# Tuning a helical minibinder against a DUF3072 protein

The starting design is an 85-residue minibinder whose three helices lie against a largely helical target, a DUF3072 domain-containing protein from Nocardiaceae.

Target sequence: MSMSKRTQSLGGKLGTNRRHYPNGDHTDLETELATSKIEDKVREIVAAAPPLTEEQRGRIAALLAGGR

Starting binder: DVEDILEELIRSLGPDSPFSKLLREILKLVRKAIRRFRRRRGKGDDDDDDADDRARKVFKRIKKILADFLDAQARKAKKAKKKKK

Predicted complex (target, then binder):
Amino acid sequence: MSMSKRTQSLGGKLGTNRRHYPNGDHTDLETELATSKIEDKVREIVAAAPPLTEEQRGRIAALLAGGR
Amino acid sequence: DVEDILEELIRSLGPDSPFSKLLREILKLVRKAIRRFRRRRGKGDDDDDDADDRARKVFKRIKKILADFLDAQARKAKKAKKKKK
Repeated sequence: MSMSKRTQSLGGKLGTNRRHYPNGDHTDLETELATSKIEDKVREIVAAAPPLTEEQRGRIAALLAGGR
Repeated sequence: DVEDILEELIRSLGPDSPFSKLLREILKLVRKAIRRFRRRRGKGDDDDDDADDRARKVFKRIKKILADFLDAQARKAKKAKKKKK
């Protein structure tokens, strides 16, 4: 698994906080870590993507803009 | 919301597109994250709004990554057309 520096830092921080505050609420940090892992995977996937045509890029861009 | 947009992207590209397969992997990761967010840590069932807010943040970040990716692809295509050799 390829982990970004942000994900590694969040994981270390969560581990430290759990040791110091075992009964504490770590929900926010756990959420940030899960989010960072998803972002890392998404970046990995798009880095492996084949070259897209202008049409494909336009379709994706339109959906991102209109996906609300 | 995030799942709906990803499903629409996959449908737009078609099932045979290599990028469609990659988007499906992202969709699986998003579903896993949403399920994890909705796993309560002592909070009541009425806290689904908090899980939705967390999912929305994930979606916003994924949109930025995809937008940056599209921009980088467009710049790469421009450089190729300028015939820098």

The binder's first helix rests Leu9 and Leu13 against the region around target Ile60. Its second lays Phe19, Leu22, Ile26 and Leu29 along a mostly hydrophobic stretch that includes target Val42, Ile45 and Ala49. Its third spans the site, from Arg54 beside target Thr31, through Phe69 and Leu70, to a salt bridge between Lys81 and target Glu54.

All structures and binding outcomes here come from computation, not measurement. Each mutant is built on the current lead, the best design so far, and compared with it.

## R40I + D46R

Once R40I + D46R is introduced, the predicted interaction with the target strengthens. Neither original residue has a steady contact. Now Ile40, in the binder's second helix, packs against target Thr27 and Glu30, while Arg46 reaches from the following loop to the same threonine. This part of the target is acidic, so trading aspartate for arginine plausibly helps, although the two effects cannot be separated. The mutant becomes the current lead.

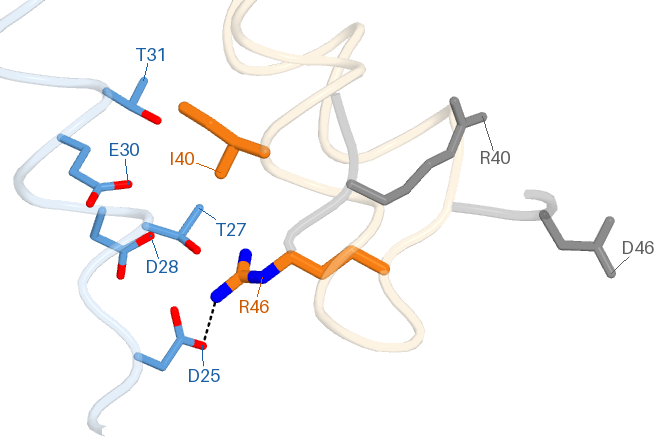
R40I + D46R near target Asp25, Thr27, Asp28, Glu30 and Thr31, with old side chains in gray, new ones in orange and target residues in blue. In every panel, a dashed line is a polar contact in that particular model; the text follows the consensus of the predictions, so the two can differ.

## E8A + E25P

With E8A + E25P, affinity for the target is expected to stay put. Binder position 8 only grazes target Leu63, and position 25 only grazes target Ile45, both before and after. Proline usually strains a helix, but no net cost shows here. Neither replacement is kept.

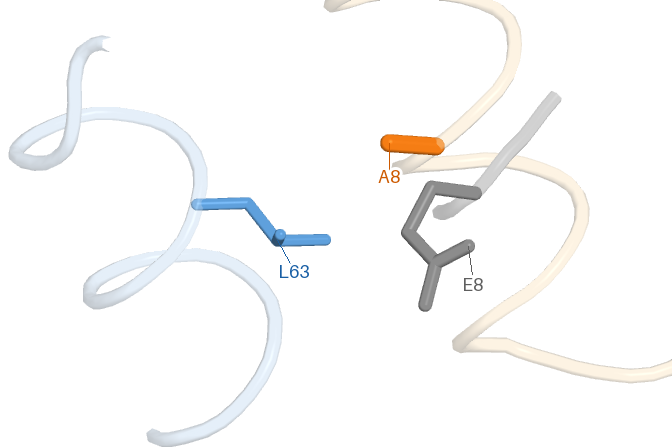
E8A beside target Leu63.

## I40R + Q73H

For the binder carrying I40R + Q73H, modelled association is disfavored relative to the current lead. Binder Gln73 hydrogen-bonds to the backbone of target Pro50 and Leu52, whereas histidine retains only packing against target Pro51. The restored Arg40 gains a hydrogen bond to target Thr27 and a salt bridge to target Glu30, but binder Arg46 loses that threonine. The lost backbone bonds may outweigh the gains, and both replacements are dropped.

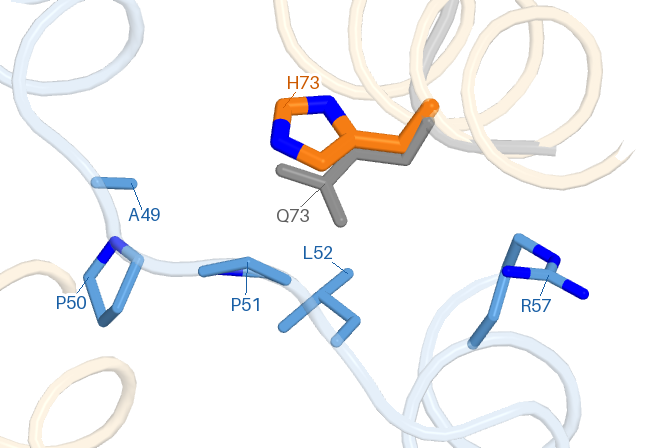
Q73H beside target Pro50, Pro51, Leu52 and Arg57.

## F69V + L70I

After F69V + L70I, the binder is predicted to bind more loosely. In its third helix, Phe69 covers target Val46, Ala49 and Leu52, of which valine reaches only Val46. Ile70 keeps target Arg57 and Ile60 but loses Ala61. Thinner hydrophobic packing is a likely cause, and both new residues are β-branched, which tends to suit helices less well. The current lead stands.

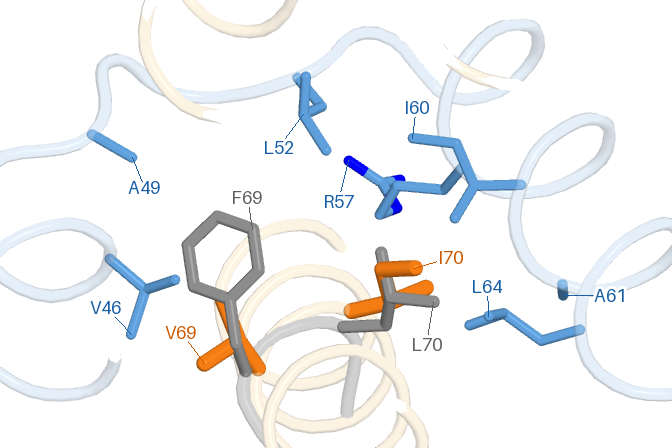
F69V + L70I among target Val46, Ala49, Leu52, Arg57, Ile60 and Ala61.

## L22V + F37I + I40T + Q73D

Once L22V + F37I + I40T + Q73D is introduced, the computed interaction strengthens greatly. Binder Asp73 keeps the backbone hydrogen bond to target Leu52 and, while losing the one to Pro50, adds a salt bridge with target Arg57.

Along the binder's second helix, Val22 gives up target Ile45, Ile37 meets target Thr35 in place of Thr31, and Thr40 sits against target Thr27 and Thr31. Binder Leu29 also gains target Val42, and binder Lys32 and Ala33 gain target Ile38. Smaller side chains may let this helix settle closer, but no single replacement can take the credit. All four are carried forward.

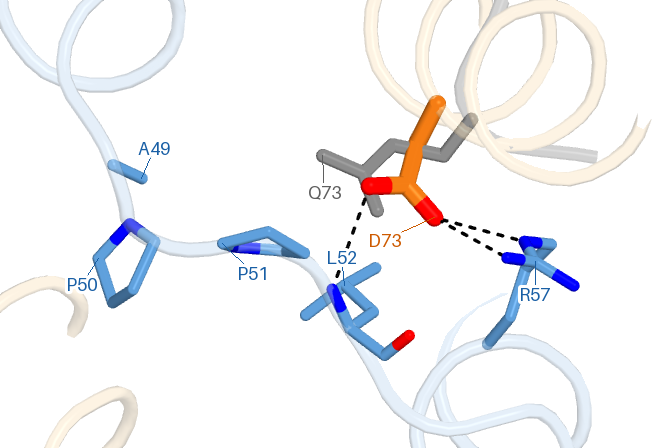
Q73D with target Pro50, Pro51, Leu52 and Arg57.

## L13Q + R46A + L70Y + A77D

In the event of L13Q + R46A + L70Y + A77D, predicted affinity decreases sharply. In the current lead, Arg46 forms salt bridges with target Asp25 and Asp28, and alanine removes both. Binder Tyr70 keeps target Arg57 but leaves the nonpolar Ile60 and Ala61. A hydrogen bond from Gln13 to target Gln56 and a salt bridge from Asp77 to target Arg57 apparently cannot compensate. The mutant is set aside.

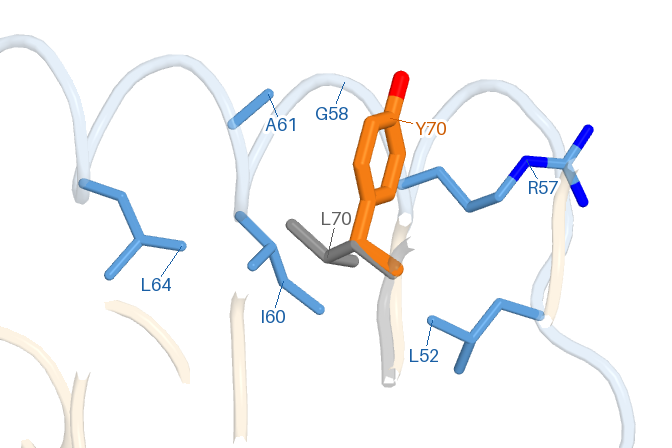
L70Y near target Leu52, Arg57, Ile60, Ala61 and Leu64.

## V22I

For the binder carrying V22I, predicted association is on par with the current lead. Isoleucine keeps the contact with target Ala49 and extends to the neighboring Pro50. An extra contact need not bring an advantage, and the binder retains Val22.

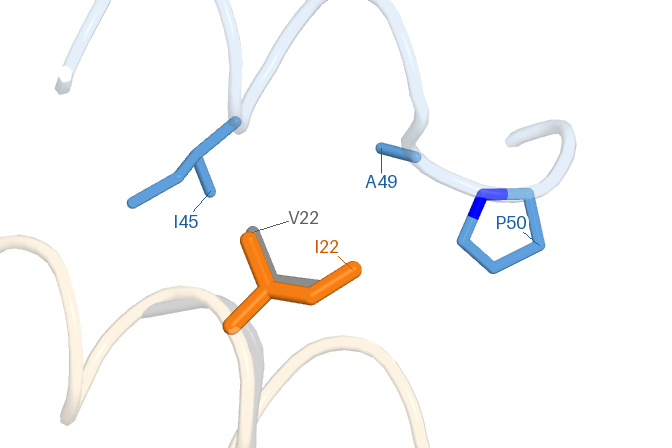
V22I beside target Ile45, Ala49 and Pro50.

## E25Q

After E25Q, the binder is expected to bind as before. Glutamate and glutamine alike merely brush target Ile45, suggesting that the charge at this peripheral position matters little. The replacement is not kept.

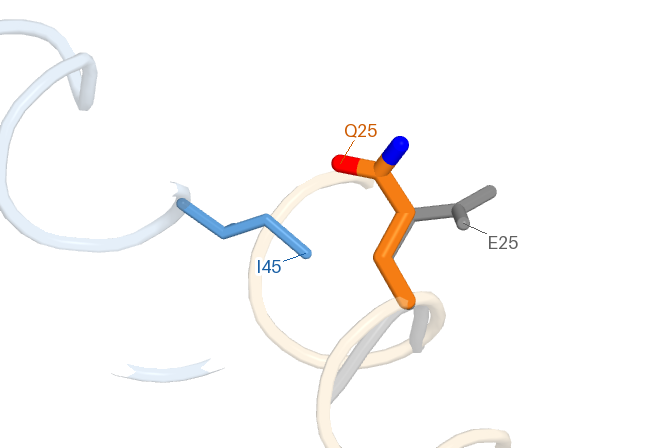
E25Q beside target Ile45.

## L9M

Once L9M is introduced, the modelled interaction strengthens. Leu9, in the binder's first helix, touches target Ile60 and Leu63. Methionine holds both and also reaches target Leu64, probably because its longer, flexible chain fits further across this hydrophobic patch. Nearby, binder Leu13 regains target Ile60, while binder Leu70 loses target Arg57. Met9 joins the current lead.

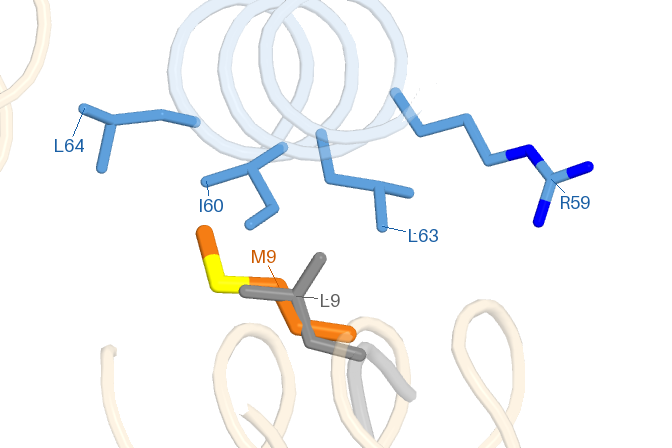
L9M among target Arg59, Ile60, Leu63 and Leu64.

## K82P

With K82P, computed affinity stays about where it was. Position 82 lies in the binder's tail, beyond the third helix, where neither lysine nor proline has a steady target contact. The current lead is unchanged.

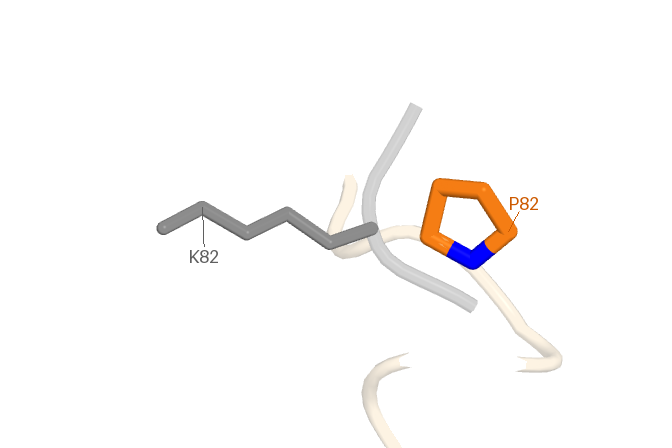
K82P, with no target residue close enough to be drawn.

## R54A

For the binder carrying R54A, association is predicted to be less favorable than for the current lead. By this stage, binder Arg54 forms salt bridges with target Asp28 and Glu32. Alanine makes no steady contact, and binder Thr40 also loses target Thr31. This lone replacement supports the value of a long, positive side chain facing the acidic patch, so Arg54 stays.

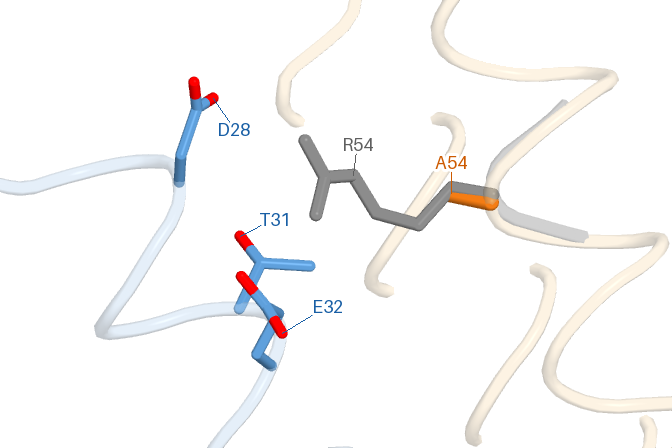
R54A near target Asp28, Thr31 and Glu32.

## F19Y + R36F + I37L + T40E

After F19Y + R36F + I37L + T40E, the binder is expected to bind far more loosely. Its Glu40 loses target Thr27 and brings a negative charge close to target Asp28. Binder Tyr19 keeps the contacts of phenylalanine and adds target Pro50, but carries a hydroxyl into largely nonpolar surroundings. Binder Phe36 and Leu37 preserve their positions' contacts, with Phe36 adding target Ile38. Repulsion and a poorly accommodated hydroxyl are plausible causes, though neither is isolated. None of the four is kept.

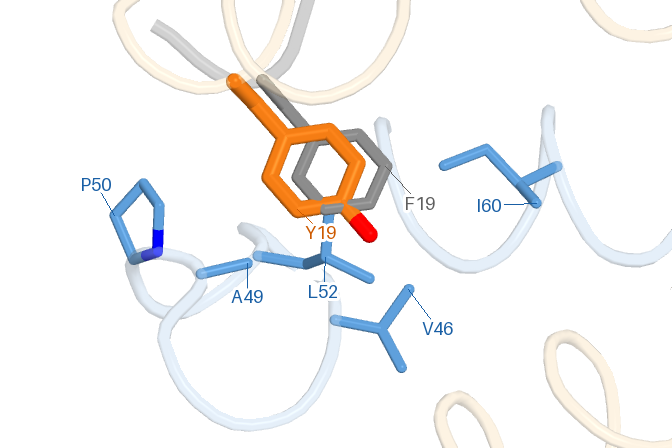
F19Y among target Val46, Ala49, Pro50, Leu52 and Ile60.

## K79Q

Once K79Q is introduced, the predicted interaction persists essentially unaltered. Neither side chain engages the target steadily from this spot late in the binder's third helix. The current lead keeps Lys79.

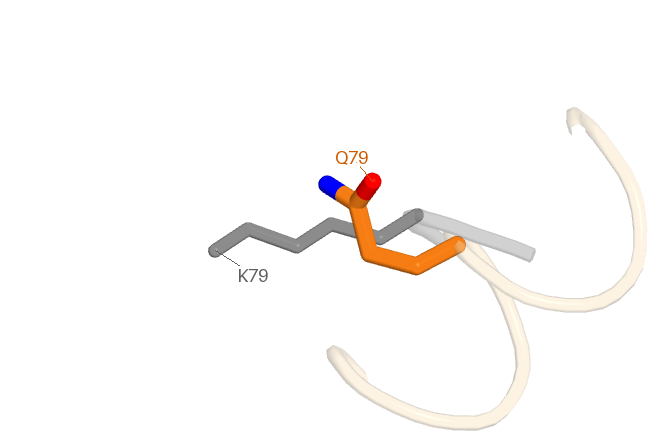
K79Q, with no target residue near enough to appear.

## L70Q

In the event of L70Q, affinity is predicted to decrease. Binder Gln70 still touches target Ile60 and Ala61 and even adds Arg57, so the problem may be chemical: a polar amide is a poor partner for a nonpolar surface. Although some contacts form elsewhere, binder Leu13 loses target Ile60, and binder Arg54 loses its salt bridge to target Glu32. Leucine is retained.

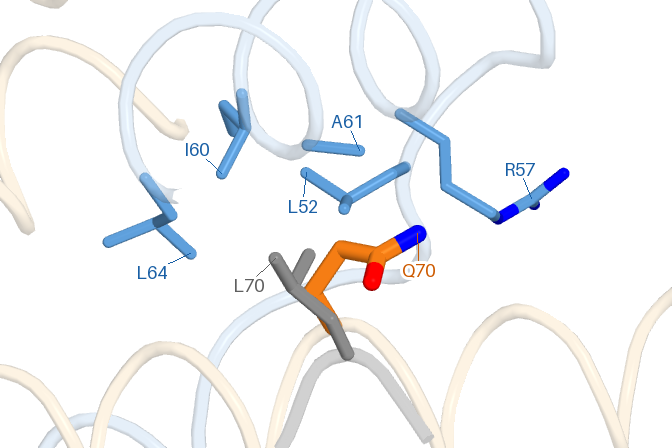
L70Q beside target Arg57, Ile60 and Ala61.

## L13R + R36Y + L66F + L70I

For the binder carrying L13R + R36Y + L66F + L70I, computed association is strongly disfavored relative to the current lead. The three original leucines together cover target Gln56, Ile60, Ala61 and Leu64, while binder Arg36 touches target Ala34. The mutant cannot be placed reliably on the target, so there are no new contacts to explain the result. It is discarded.

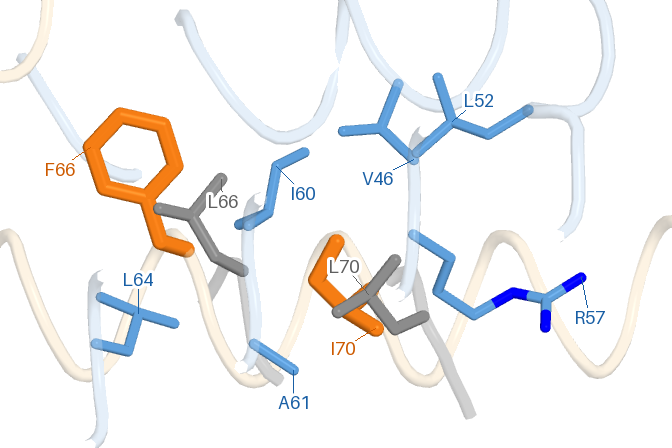
L66F + L70I with target Leu52, Ile60, Ala61 and Leu64.

## E25G + L29Q + L70F + A77T

After E25G + L29Q + L70F + A77T, modelled binding is much looser. Binder Gln29 loses target Ile38 and sets a polar group against target Val42. Binder Phe70 trades target Ala61 for Leu52 and Leu64, while the adjacent binder Phe69 loses that same Leu52, which suggests crowding. Binder positions 25 and 77 have little target contact before or after, though glycine may destabilize the second helix. The individual costs are unresolved, and the current lead stands.

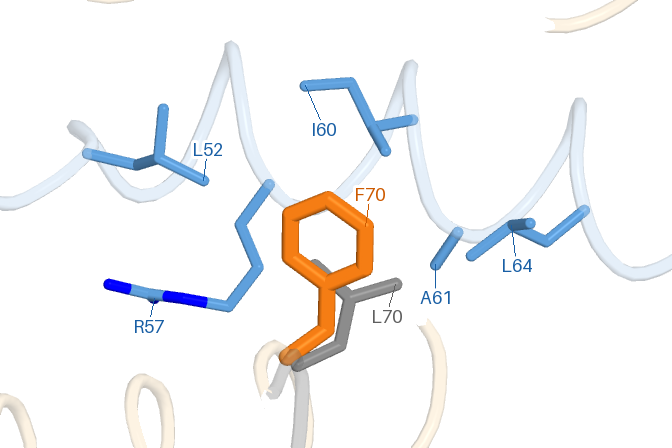
L70F among target Leu52, Ile60, Ala61 and Leu64.

## The final design

The best design overall carries L9M + L22V + F37I + R40T + D46R + Q73D. It is predicted to bind far better than the starting design, and its interface is modelled with confidence.

Final binder: DVEDILEEMIRSLGPDSPFSKVLREILKLVRKAIRRIRRTRGKGDRDDDDADDRARKVFKRIKKILADFLDADARKAKKAKKKKK

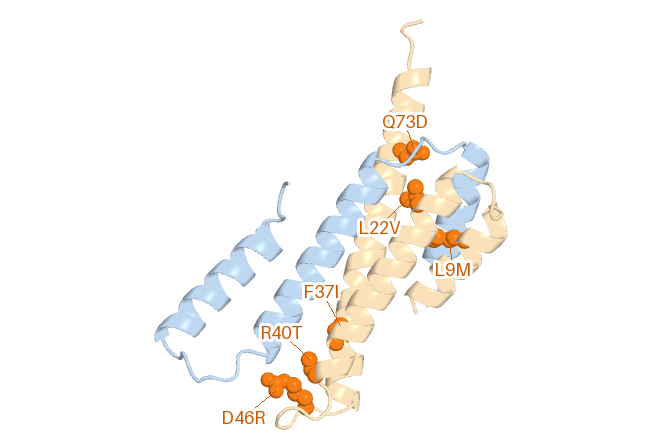
The whole final complex, with the target in pale blue, the binder in pale orange and side chains that differ from the start as orange spheres.

## What this target wants from a binder

The predictions favor well-fitted hydrophobic side chains over target Val46, Leu52, Ile60, Leu63 and Leu64, supplied by binder Met9, Leu13, Phe19, Leu66, Phe69 and Leu70. Single replacements support methionine over leucine at 9 and leucine over glutamine at 70. Isoleucine, tyrosine and phenylalanine at 70 appear only in losing combinations.

At the acidic patch of target Asp25, Asp28 and Glu32, they favor arginines at binder positions 46 and 54. They also favor, as a group, binder Asp73 facing target Arg57 and the compact Val22, Ile37 and Thr40 along the binder's second helix.

The predictions argue against removing those arginines or making position 70 polar. Less directly, they argue against shrinking binder Phe69, putting polar residues at 13 or 29, and placing negative charge at 40. The replacements tried at binder positions 8, 25, 79 and 82 offer no predicted gain.